# Shaping a nanobody against a DUF4258 domain

The target is a DUF4258 domain-containing protein from Sphingomonadaceae, and the binder is a nanobody. Each chain is numbered sequentially, not by an antibody scheme.

Target sequence: MIGTHYAVNAPMTNHALCRQQQRSIPQAVIDALLDFGERRPAGDGAESVYFTKRTWRRFASYVGVAVKGFERYRSCYVIEARDGTIVTAAFRH
Starting nanobody: QVQLQESGGGLVQAGGSLRLSCAASGSISSITSMGWYRQAPGKEREFVAAIFSYRSTFYADSVKGRFTISRDNAKNTVYLQMNSLKPEDTAVYYCAVLRLSSSFQHYWGQGTQVTVSS

Folding the sequences together gives this model.
């Protein structure tokens, strides 16, 4: 059923939205990071959320061939503030 | 510790529609991704669709445009609306959920049969 589609992208600051758009990071990558990613403290209650080899493999195994074309985003990360707001979305080195 | 209850499978003519449901119960407080897989006789189980906590969706190419996944987080229920069904969609459909925990947990339903006659 195509019911009411909640507008449910993770909350993001205007800065993070601008960076996501500038870097062409799909929203699906942000959401996959939030569901599968490894988390590390980043100060002031914020967390850095990123893929490791293991967490990427879990994500890729879960969605199967639908991950095709997403491999370049393996180096993406987000910074999630204490209140759950995404304040950064970017690529790692 | 998660129980999955699937419903909505059945027999339908080609071109028809079905809506699958899967309700999760038990230790559900940290369910994240929910989705559907299918397995036809003699074939490997294949991914159909998933919907993540923040509602991004993924679809297998073979169902994109015909199937729609959605979820109701208040009921911990995932749905699959299947339109324009084809005989090749015939399979057992399995609900799948992920639960966030220290040991990353993946739960499967018992499966529900979908049969599409020509």
């Amino acid at each position: 059923m195509i019911g009411t589609h909640y507008a449910v992208n993770a909350p993001m600051t205007n800065h993070a939205l601008c960076r996501q758009q500038q870097r062409s990071i799909p929203q699906a990558v942000i959401d996959a990071l939030l569901d599968f990613g490894e988390r590390r403290p980043a100060g002031d209650g914020a967390e850095s959320v990123y893929f490791t080899k293991r967490t990427w493999r879990r994500f890729a195994s879960y969605v199967g061939v639908a991950v095709k074309g997403f491999e370049r985003y393996r180096s993406c990360y987000v910074i999630e503030a204490r209140d759950g707001t995404i304040v950064t979305a970017a690529f790692r080195h | 510790q998660v129980q999955l209850q699937e419903s909505g499978g059945g027999l339908v003519q080609a071109g028809g529609s079905l809506r699958l449901s899967c309700a999760a119960s038990g230790s559900i407080s940290s369910i994240t991704s929910m989705g559907w897989y299918r397995q036809a006789p003699g074939k490997e189980r294949e991914f159909v669709a998933a919907i993540f906590s923040y509602r991004s969706t993924f679809y297998a190419d073979s169902v994109k445009g015909r199937f729609t996944i959605s979820r109701d987080n208040a009921k911990n229920t995932v749905y699959l609306q299947m339109n324009s069904l084809k005989p090749e969609d015939t399979a057992v459909y399995y609900c799948a959920v992920l639960r966030l925990s220290s040991s990353f947990q993946h739960y499967w339903g018992q499966g529900t049969q979908v049969t599409v006659s020509s």

Every structure and every change in binding described here comes from a computational model; none has been measured.

## The CDR2 loop and its neighbors

Step 1 makes three changes in CDR2: tyrosine in place of Arg55, glycine in place of Ser56 and tryptophan in place of Phe58. In the starting design, Arg55 packs against target Tyr6. Ser56 hydrogen-bonds to Asp31 through both backbone and side chain, and Phe58 lies on a greasy patch that includes Val63, Ala66 and Phe70. The triple variant is a poorer predicted binder, and the baseline stays. The model gives no trustworthy placement for it, so contacts cannot explain the drop. Losing the serine hydroxyl may contribute.

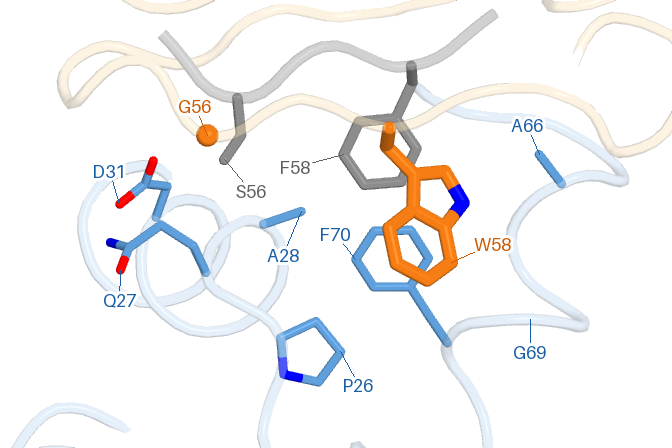
Tryptophan in place of Phe58 and glycine in place of Ser56, with the old side chains gray, the new ones orange and target residues including Asp31, Ala66 and Phe70 blue. Each close-up shows one of several predicted models, with close polar atoms joined by dashes; only those that persist from model to model count as bonds in the text.

Step 2 puts serine in place of Thr32 in CDR1, arginine in place of Ser53 and serine in place of Tyr54. Thr32 packs on target Asp35, Ser53 hydrogen-bonds to the same aspartate through backbone and side chain, and Tyr54 covers Asn9, Ala10 and Leu34. Predicted affinity is about unchanged, so the baseline stays. The nanobody shifts in the model: Ser32 now bonds to Asp35 and Ser54 to Asp31, but Arg53 finds no steady partner. Phe52 also loses contact with Phe59 and Tyr62. New polar contacts may roughly offset the lost packing.

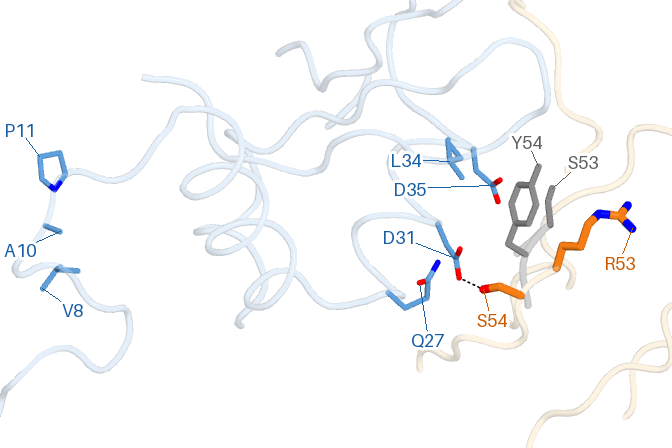
Serine in place of Tyr54 and arginine in place of Ser53, near target Asp31, Leu34 and Asp35.

Step 3 combines glycine in place of Ser33 in CDR1, tryptophan in place of Tyr54 and glycine in place of Ala96 in CDR3. Ser33 hydrogen-bonds to target Tyr62 and packs on it, Tyr54 has the contacts just described, and Ala96 only grazes Tyr62. This variant is expected to reduce affinity greatly and is dropped. With no dependable pose, the cause stays open. Glycine at 33 does remove a side chain that was in use.

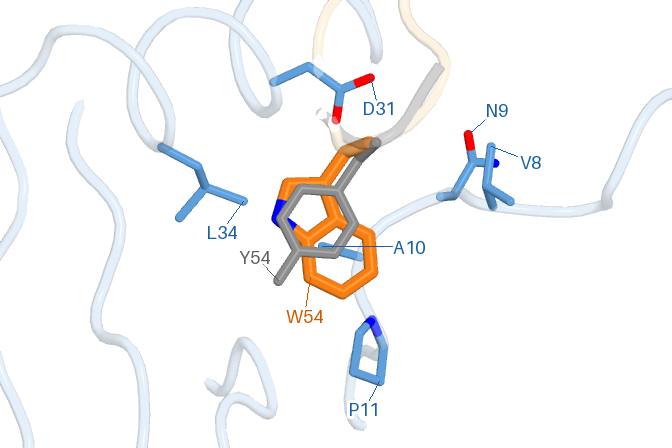
Tryptophan in place of Tyr54, laid onto the earlier design's pose, near target Asn9, Ala10 and Leu34.

Step 4 brings methionine in place of Tyr54, tyrosine in place of Ser56 and threonine in place of His106 in CDR3. His106 packs on target Tyr62; the other two residues hold their contacts with Leu34 and Asp31. The result is a far poorer predicted binder, and the baseline is kept. Again the model settles on no reliable arrangement, and the three changes cannot be told apart. A bulky tyrosine may sit badly where a small serine met Asp31.

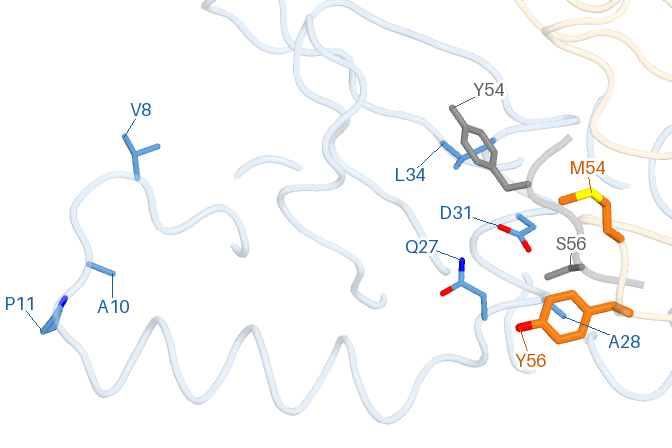
Tyrosine in place of Ser56 and methionine in place of Tyr54, near target Ala28, Asp31 and Leu34.

Step 5 places asparagine at Phe52, lysine at Arg55 and phenylalanine at Tyr59, all in CDR2. Phe52 is the most connected of the three, packing on Asp31, Ala32, Asp35, Phe36, Phe59, Tyr62 and Val63 of the target. Arg55 touches Tyr6, and Tyr59 just brushes Ala66. The variant is expected to reduce affinity severely, so it is not carried forward. No confident pose emerges, but a small polar asparagine probably cannot replace a broad aromatic surface there.

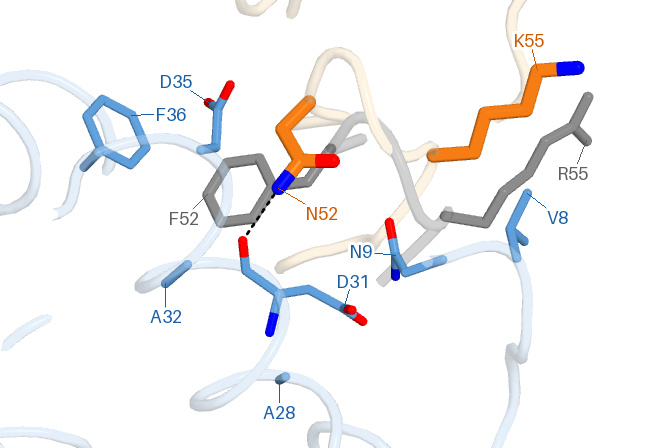
Asparagine in place of Phe52 and lysine in place of Arg55, near target Asp31, Asp35 and Phe36.

## Around Asp35 and Phe36

Step 6 makes one change, arginine in place of Ser53. In the baseline this serine hydrogen-bonds to target Asp35 through both its backbone and its side chain. The new design is a far better predicted binder and becomes the baseline. The backbone bond to Asp35 remains, while the arginine side chain forms a salt bridge with Asp35 and hydrogen-bonds to the backbone of Leu34. Opposite charges probably outweigh the nearby, like-charged target Arg39.

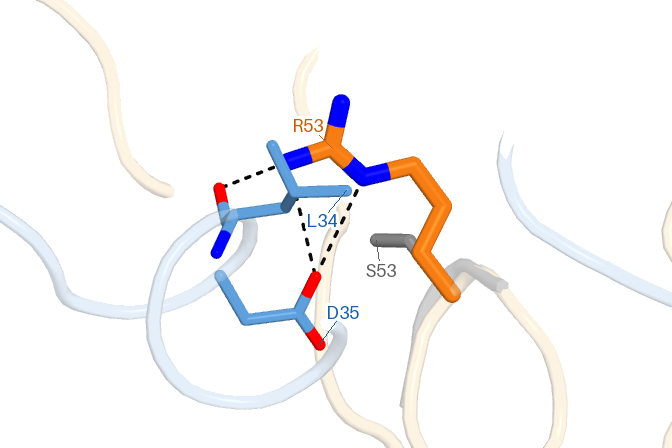
Arginine in place of Ser53, beside target Leu34 and Asp35.

Step 7 puts lysine in place of Arg99 in CDR3, a residue with no steady contact to the target. Predicted affinity hardly moves, and the baseline stays. Lysine finds no steady contact either, and the positive charge is kept, so little change is unsurprising.

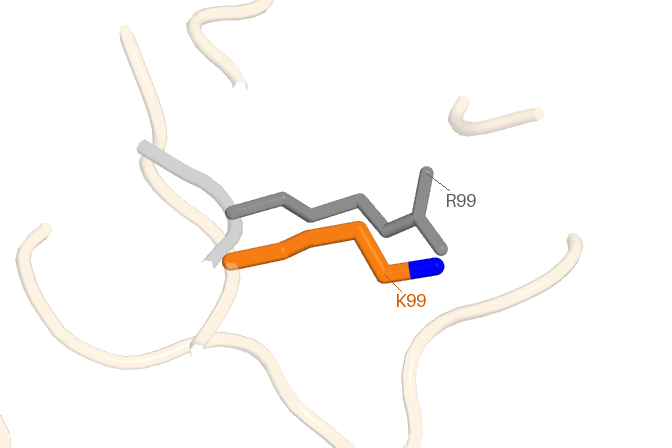
Lysine in place of Arg99, with no target residue close enough to be drawn.

Step 8 returns to position 53, with lysine in place of the new Arg53 and its links to Asp35 and Leu34. This is a poorer predicted binder, so arginine stays. Lysine keeps only the backbone hydrogen bond to Asp35. A positive charge alone seems not to be enough; arginine's larger, multiply bonding end group probably suits this spot better.

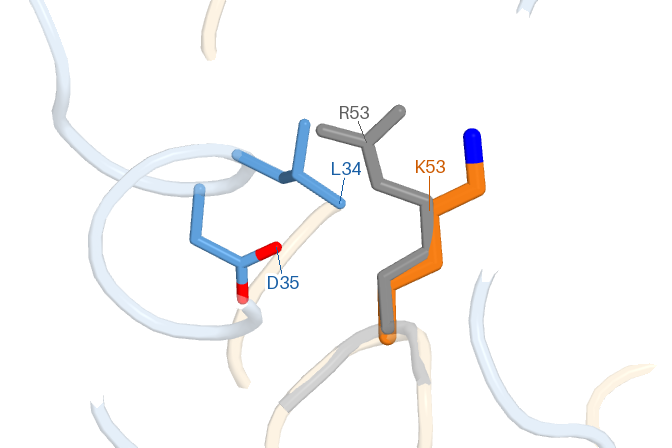
Lysine in place of Arg53, beside target Leu34 and Asp35.

Step 9 sets histidine in place of Leu98 in CDR3, where leucine packs on target Phe36 and Tyr62. Predicted affinity is much the same, and the baseline is unchanged. Histidine still packs on Phe36 but leaves Tyr62, and Ser33 loses its hydrogen bond to Tyr62. Elsewhere, the backbone of Gly35 bonds to Tyr62 and the side chain of Tyr37 to the backbone of Ser61. These gains and losses may cancel.

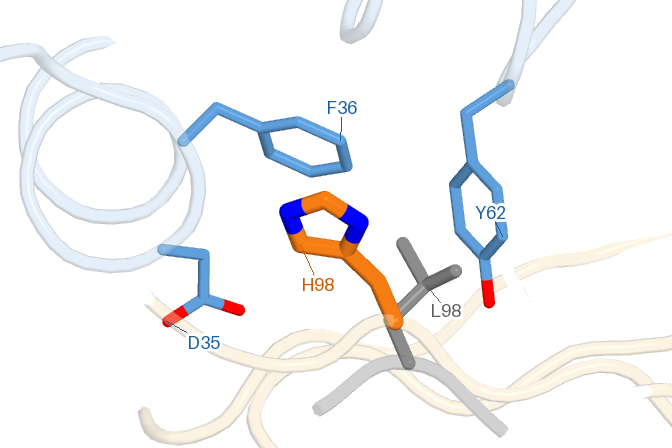
Histidine in place of Leu98, near target Asp35, Phe36 and Tyr62.

## The Tyr54 edge and the CDR1 side

Step 10 tests arginine in place of Tyr54, which packs on target Asn9, Ala10, Pro11 and Leu34. The variant ranks level with the baseline, which stays. Arginine rests on Asp31 and Leu34 and forms a salt bridge with Glu80, but leaves the other three residues, and Phe52 loses Val63. The new charge pair may make up for the lost aromatic packing.

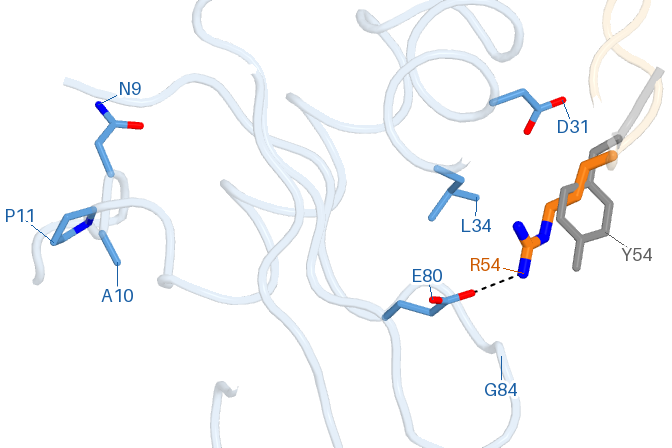
Arginine in place of Tyr54, near target Asp31, Leu34 and Glu80.

Step 11 pairs threonine in place of Ser33 with valine in place of Ala50. Ser33 bonds to and packs on target Tyr62, and Ala50, at the start of CDR2, packs on the same tyrosine. Together they give a better predicted binder, which becomes the baseline. Thr33 now hydrogen-bonds to Asp35 through backbone and side chain and packs on Phe36 and Tyr62, while Val50 stays on Tyr62. Some packing by Phe52 and Phe58 is lost. The added bonds to Asp35 may help, but the two changes are not separated.

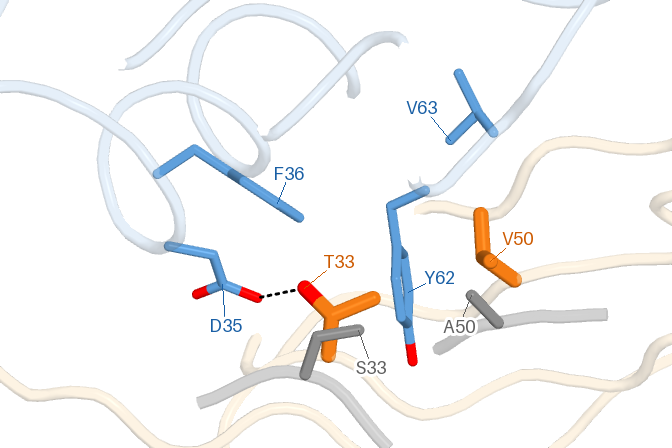
Threonine in place of Ser33 and valine in place of Ala50, near target Asp35, Phe36 and Tyr62.

Step 12 puts leucine in place of Thr32, which packs on target Asp35. The variant is expected to bind about as well as the baseline, which is retained. Leucine packs on Asp35 too, and Phe58 loses touch with Val63. With the main contact preserved, a near tie is reasonable.

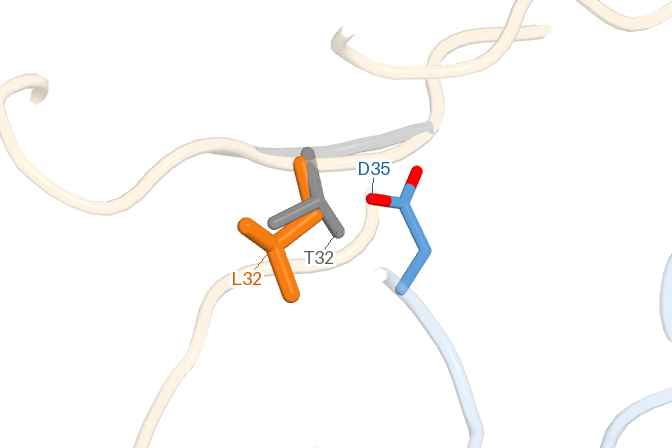
Leucine in place of Thr32, beside target Asp35.

## The greasy patch and the acidic rim

Step 13 exchanges Phe58 for leucine. The phenylalanine packs on target Val63, Ala66 and Phe70. The change is expected to enhance affinity, and leucine is carried forward. It touches the same three residues, so the contacts do not account for the gain. A smaller side chain that is still greasy may simply fit better.

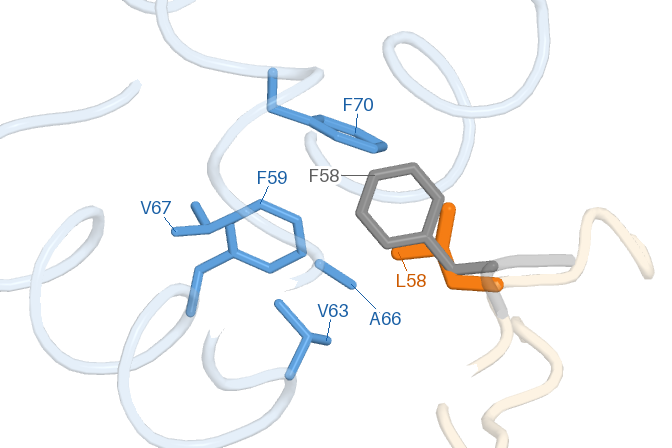
Leucine in place of Phe58, near target Val63, Ala66 and Phe70.

Step 14 sets serine at Arg53, serine at Tyr54 and glycine at Ser56. These residues supply the salt bridge to target Asp35, the packing around Leu34 and the paired hydrogen bonds to Asp31. The triple variant is a far poorer predicted binder and is rejected. Ser53 still bonds to Asp35 and Ser54 gains a bond to Asp31, but Gly56 hardly meets Asp31, and Thr33 loses its backbone bond to Asp35. Lost charge pairing and packing probably both matter, in unknown shares.

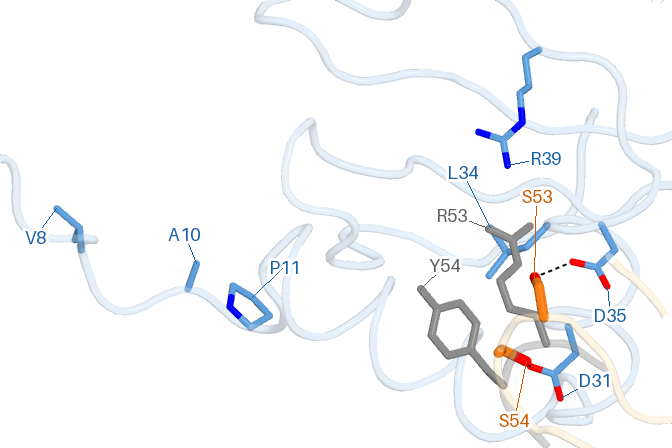
Serine in place of Tyr54 and serine in place of Arg53, near target Asp31, Leu34 and Asp35.

Step 15 joins lysine in place of Ser56, methionine in place of Leu98 and asparagine in place of His106. The old residues meet target Asp31, Phe36 and Tyr62 respectively. Predicted affinity falls sharply, and the baseline stands. Yet Lys56 keeps the backbone bond to Asp31 and adds packing on Gln27, Met98 packs on Asp35 and Phe36, and Asn106 remains on Tyr62. Only the side-chain hydrogen bond at 56 is lost, which hardly explains so large a fall.

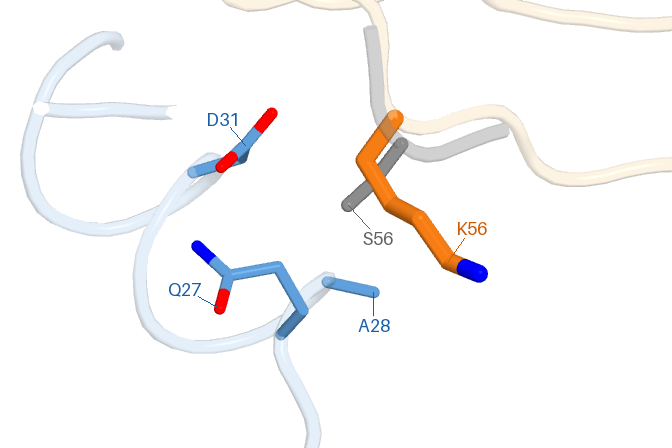
Lysine in place of Ser56, near target Gln27, Ala28 and Asp31.

Step 16 places tryptophan at Arg55, arginine at Ser56 and tryptophan at Leu58. Arg55 now only skims target Val8 and Asp31, whereas Ser56 and Leu58 keep their bonds and greasy packing. The outcome is a far poorer predicted binder, and the baseline remains. No pose can be relied on, though three larger side chains at once may crowd the loop.

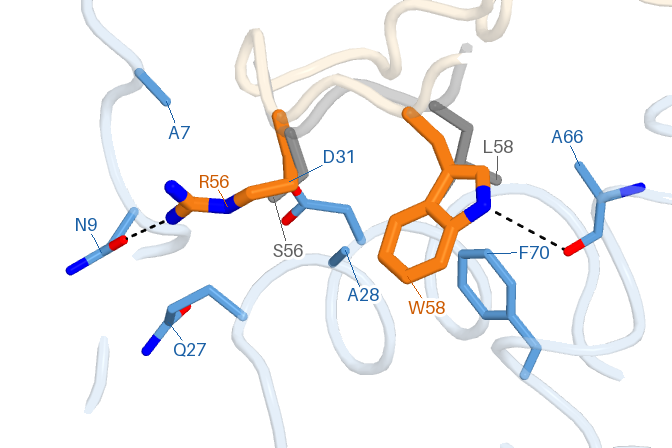
Arginine in place of Ser56 and tryptophan in place of Leu58, near target Asp31, Ala66 and Phe70.

Step 17 puts serine in place of both Arg53, with its salt bridge to target Asp35, and Arg99, which has no steady contact. This pair is expected to reduce affinity, so both arginines stay. Ser53 hydrogen-bonds to Asp35 through backbone and side chain, but the salt bridge and the link to Leu34 disappear. That loss is the likelier cause, although serine at 99 is not tested alone.

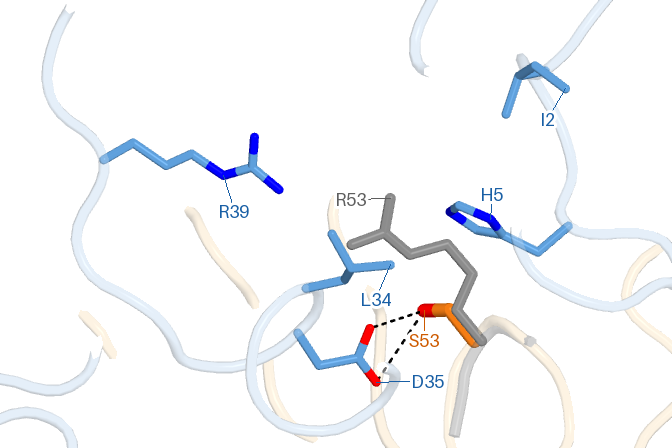
Serine in place of Arg53, near target Leu34, Asp35 and Arg39.

## CDR1 and CDR3 together, and position 58

Step 18 combines leucine in place of Thr32, tyrosine in place of Phe104 and threonine in place of His106. Thr32 packs on target Asp35, Phe104 on Phe36 and Arg58, and His106 on Tyr62. The trio is a better predicted binder and becomes the baseline. Tyr104 keeps its packing, and its side chain hydrogen-bonds to the backbones of Asp35 and Gly37. Thr106 packs on Tyr62 and bonds to it, while Thr33 and Val50 lose their packing there. The added hydrogen bonds may explain the gain, but the changes at 104 and 106 are not separated.

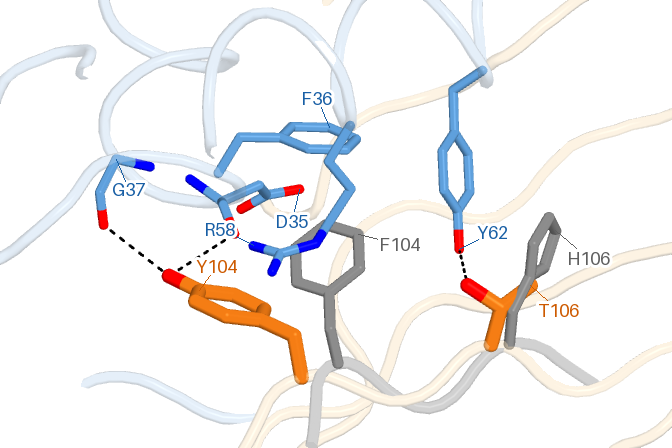
Tyrosine in place of Phe104 and threonine in place of His106, near target Asp35, Gly37 and Tyr62.

Step 19 puts asparagine in place of Leu58, which packs on target Val63 and Phe70. It is a poorer predicted binder, and leucine stays. Asparagine keeps Phe70 but loses Val63, and Thr106 loses its bond to Tyr62, despite new contacts from Thr33 and Val50 to that tyrosine. A polar side chain probably suits this greasy patch poorly.

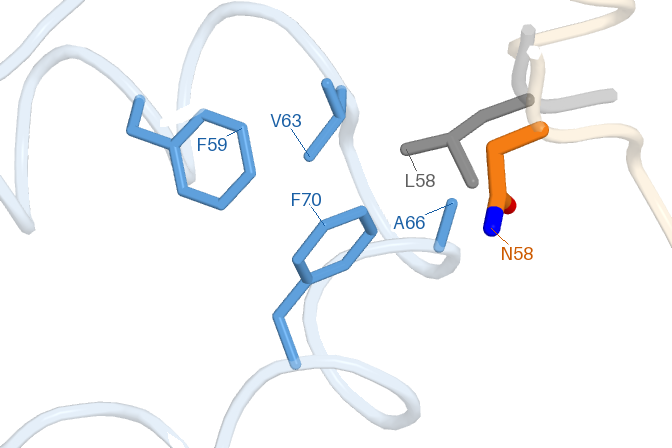
Asparagine in place of Leu58, near target Val63, Ala66 and Phe70.

The best design overall is therefore the one from step 18. It is a far better predicted binder than the starting nanobody, from which it differs at positions 32, 33, 50, 53, 58, 104 and 106.

Final nanobody: QVQLQESGGGLVQAGGSLRLSCAASGSISSILTMGWYRQAPGKEREFVAVIFRYRSTLYADSVKGRFTISRDNAKNTVYLQMNSLKPEDTAVYYCAVLRLSSSYQTYWGQGTQVTVSS

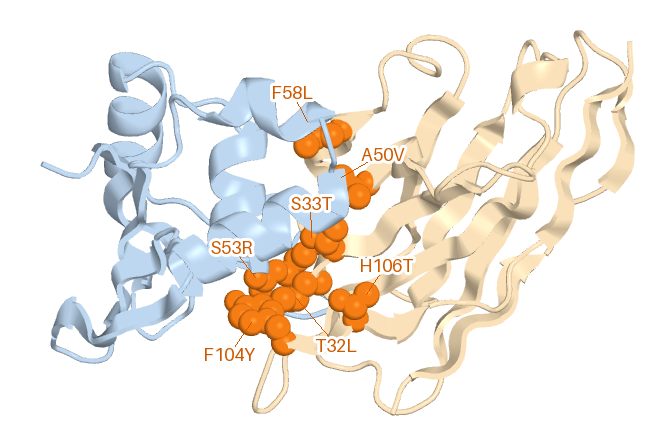
The whole final complex, with the target pale blue, the binder pale orange and the side chains that differ from the start shown as orange spheres.

## What this target wants from a binder

The predictions favor arginine at binder position 53, facing target Asp35. Lysine is poorer there, and serine fares worse in company with other changes. Even arginine brings no gain when positions 32 and 54 change with it and the pose shifts.

At position 58, facing Val63 and Phe70, they favor a compact greasy side chain: leucine over phenylalanine, with asparagine poorer. Tryptophan appears only in losing combinations. Phe52 is best kept as a broad aromatic anchor, though its one replacement came with others.

Near Asp31, Ser56 looks worth keeping. Glycine, tyrosine, lysine and arginine all appear there in poorer variants, but never alone. Tyr54 is less certain, since arginine alone does about as well.

Threonine at 33 with valine at 50, and tyrosine at 104 with threonine at 106, are favored as sets around Asp35, Phe36 and Tyr62. Positions 32, 98 and 99 tolerate the single changes tried. Above all, the predictions advise against polar groups on the greasy patch and against giving up the charge pair with Asp35.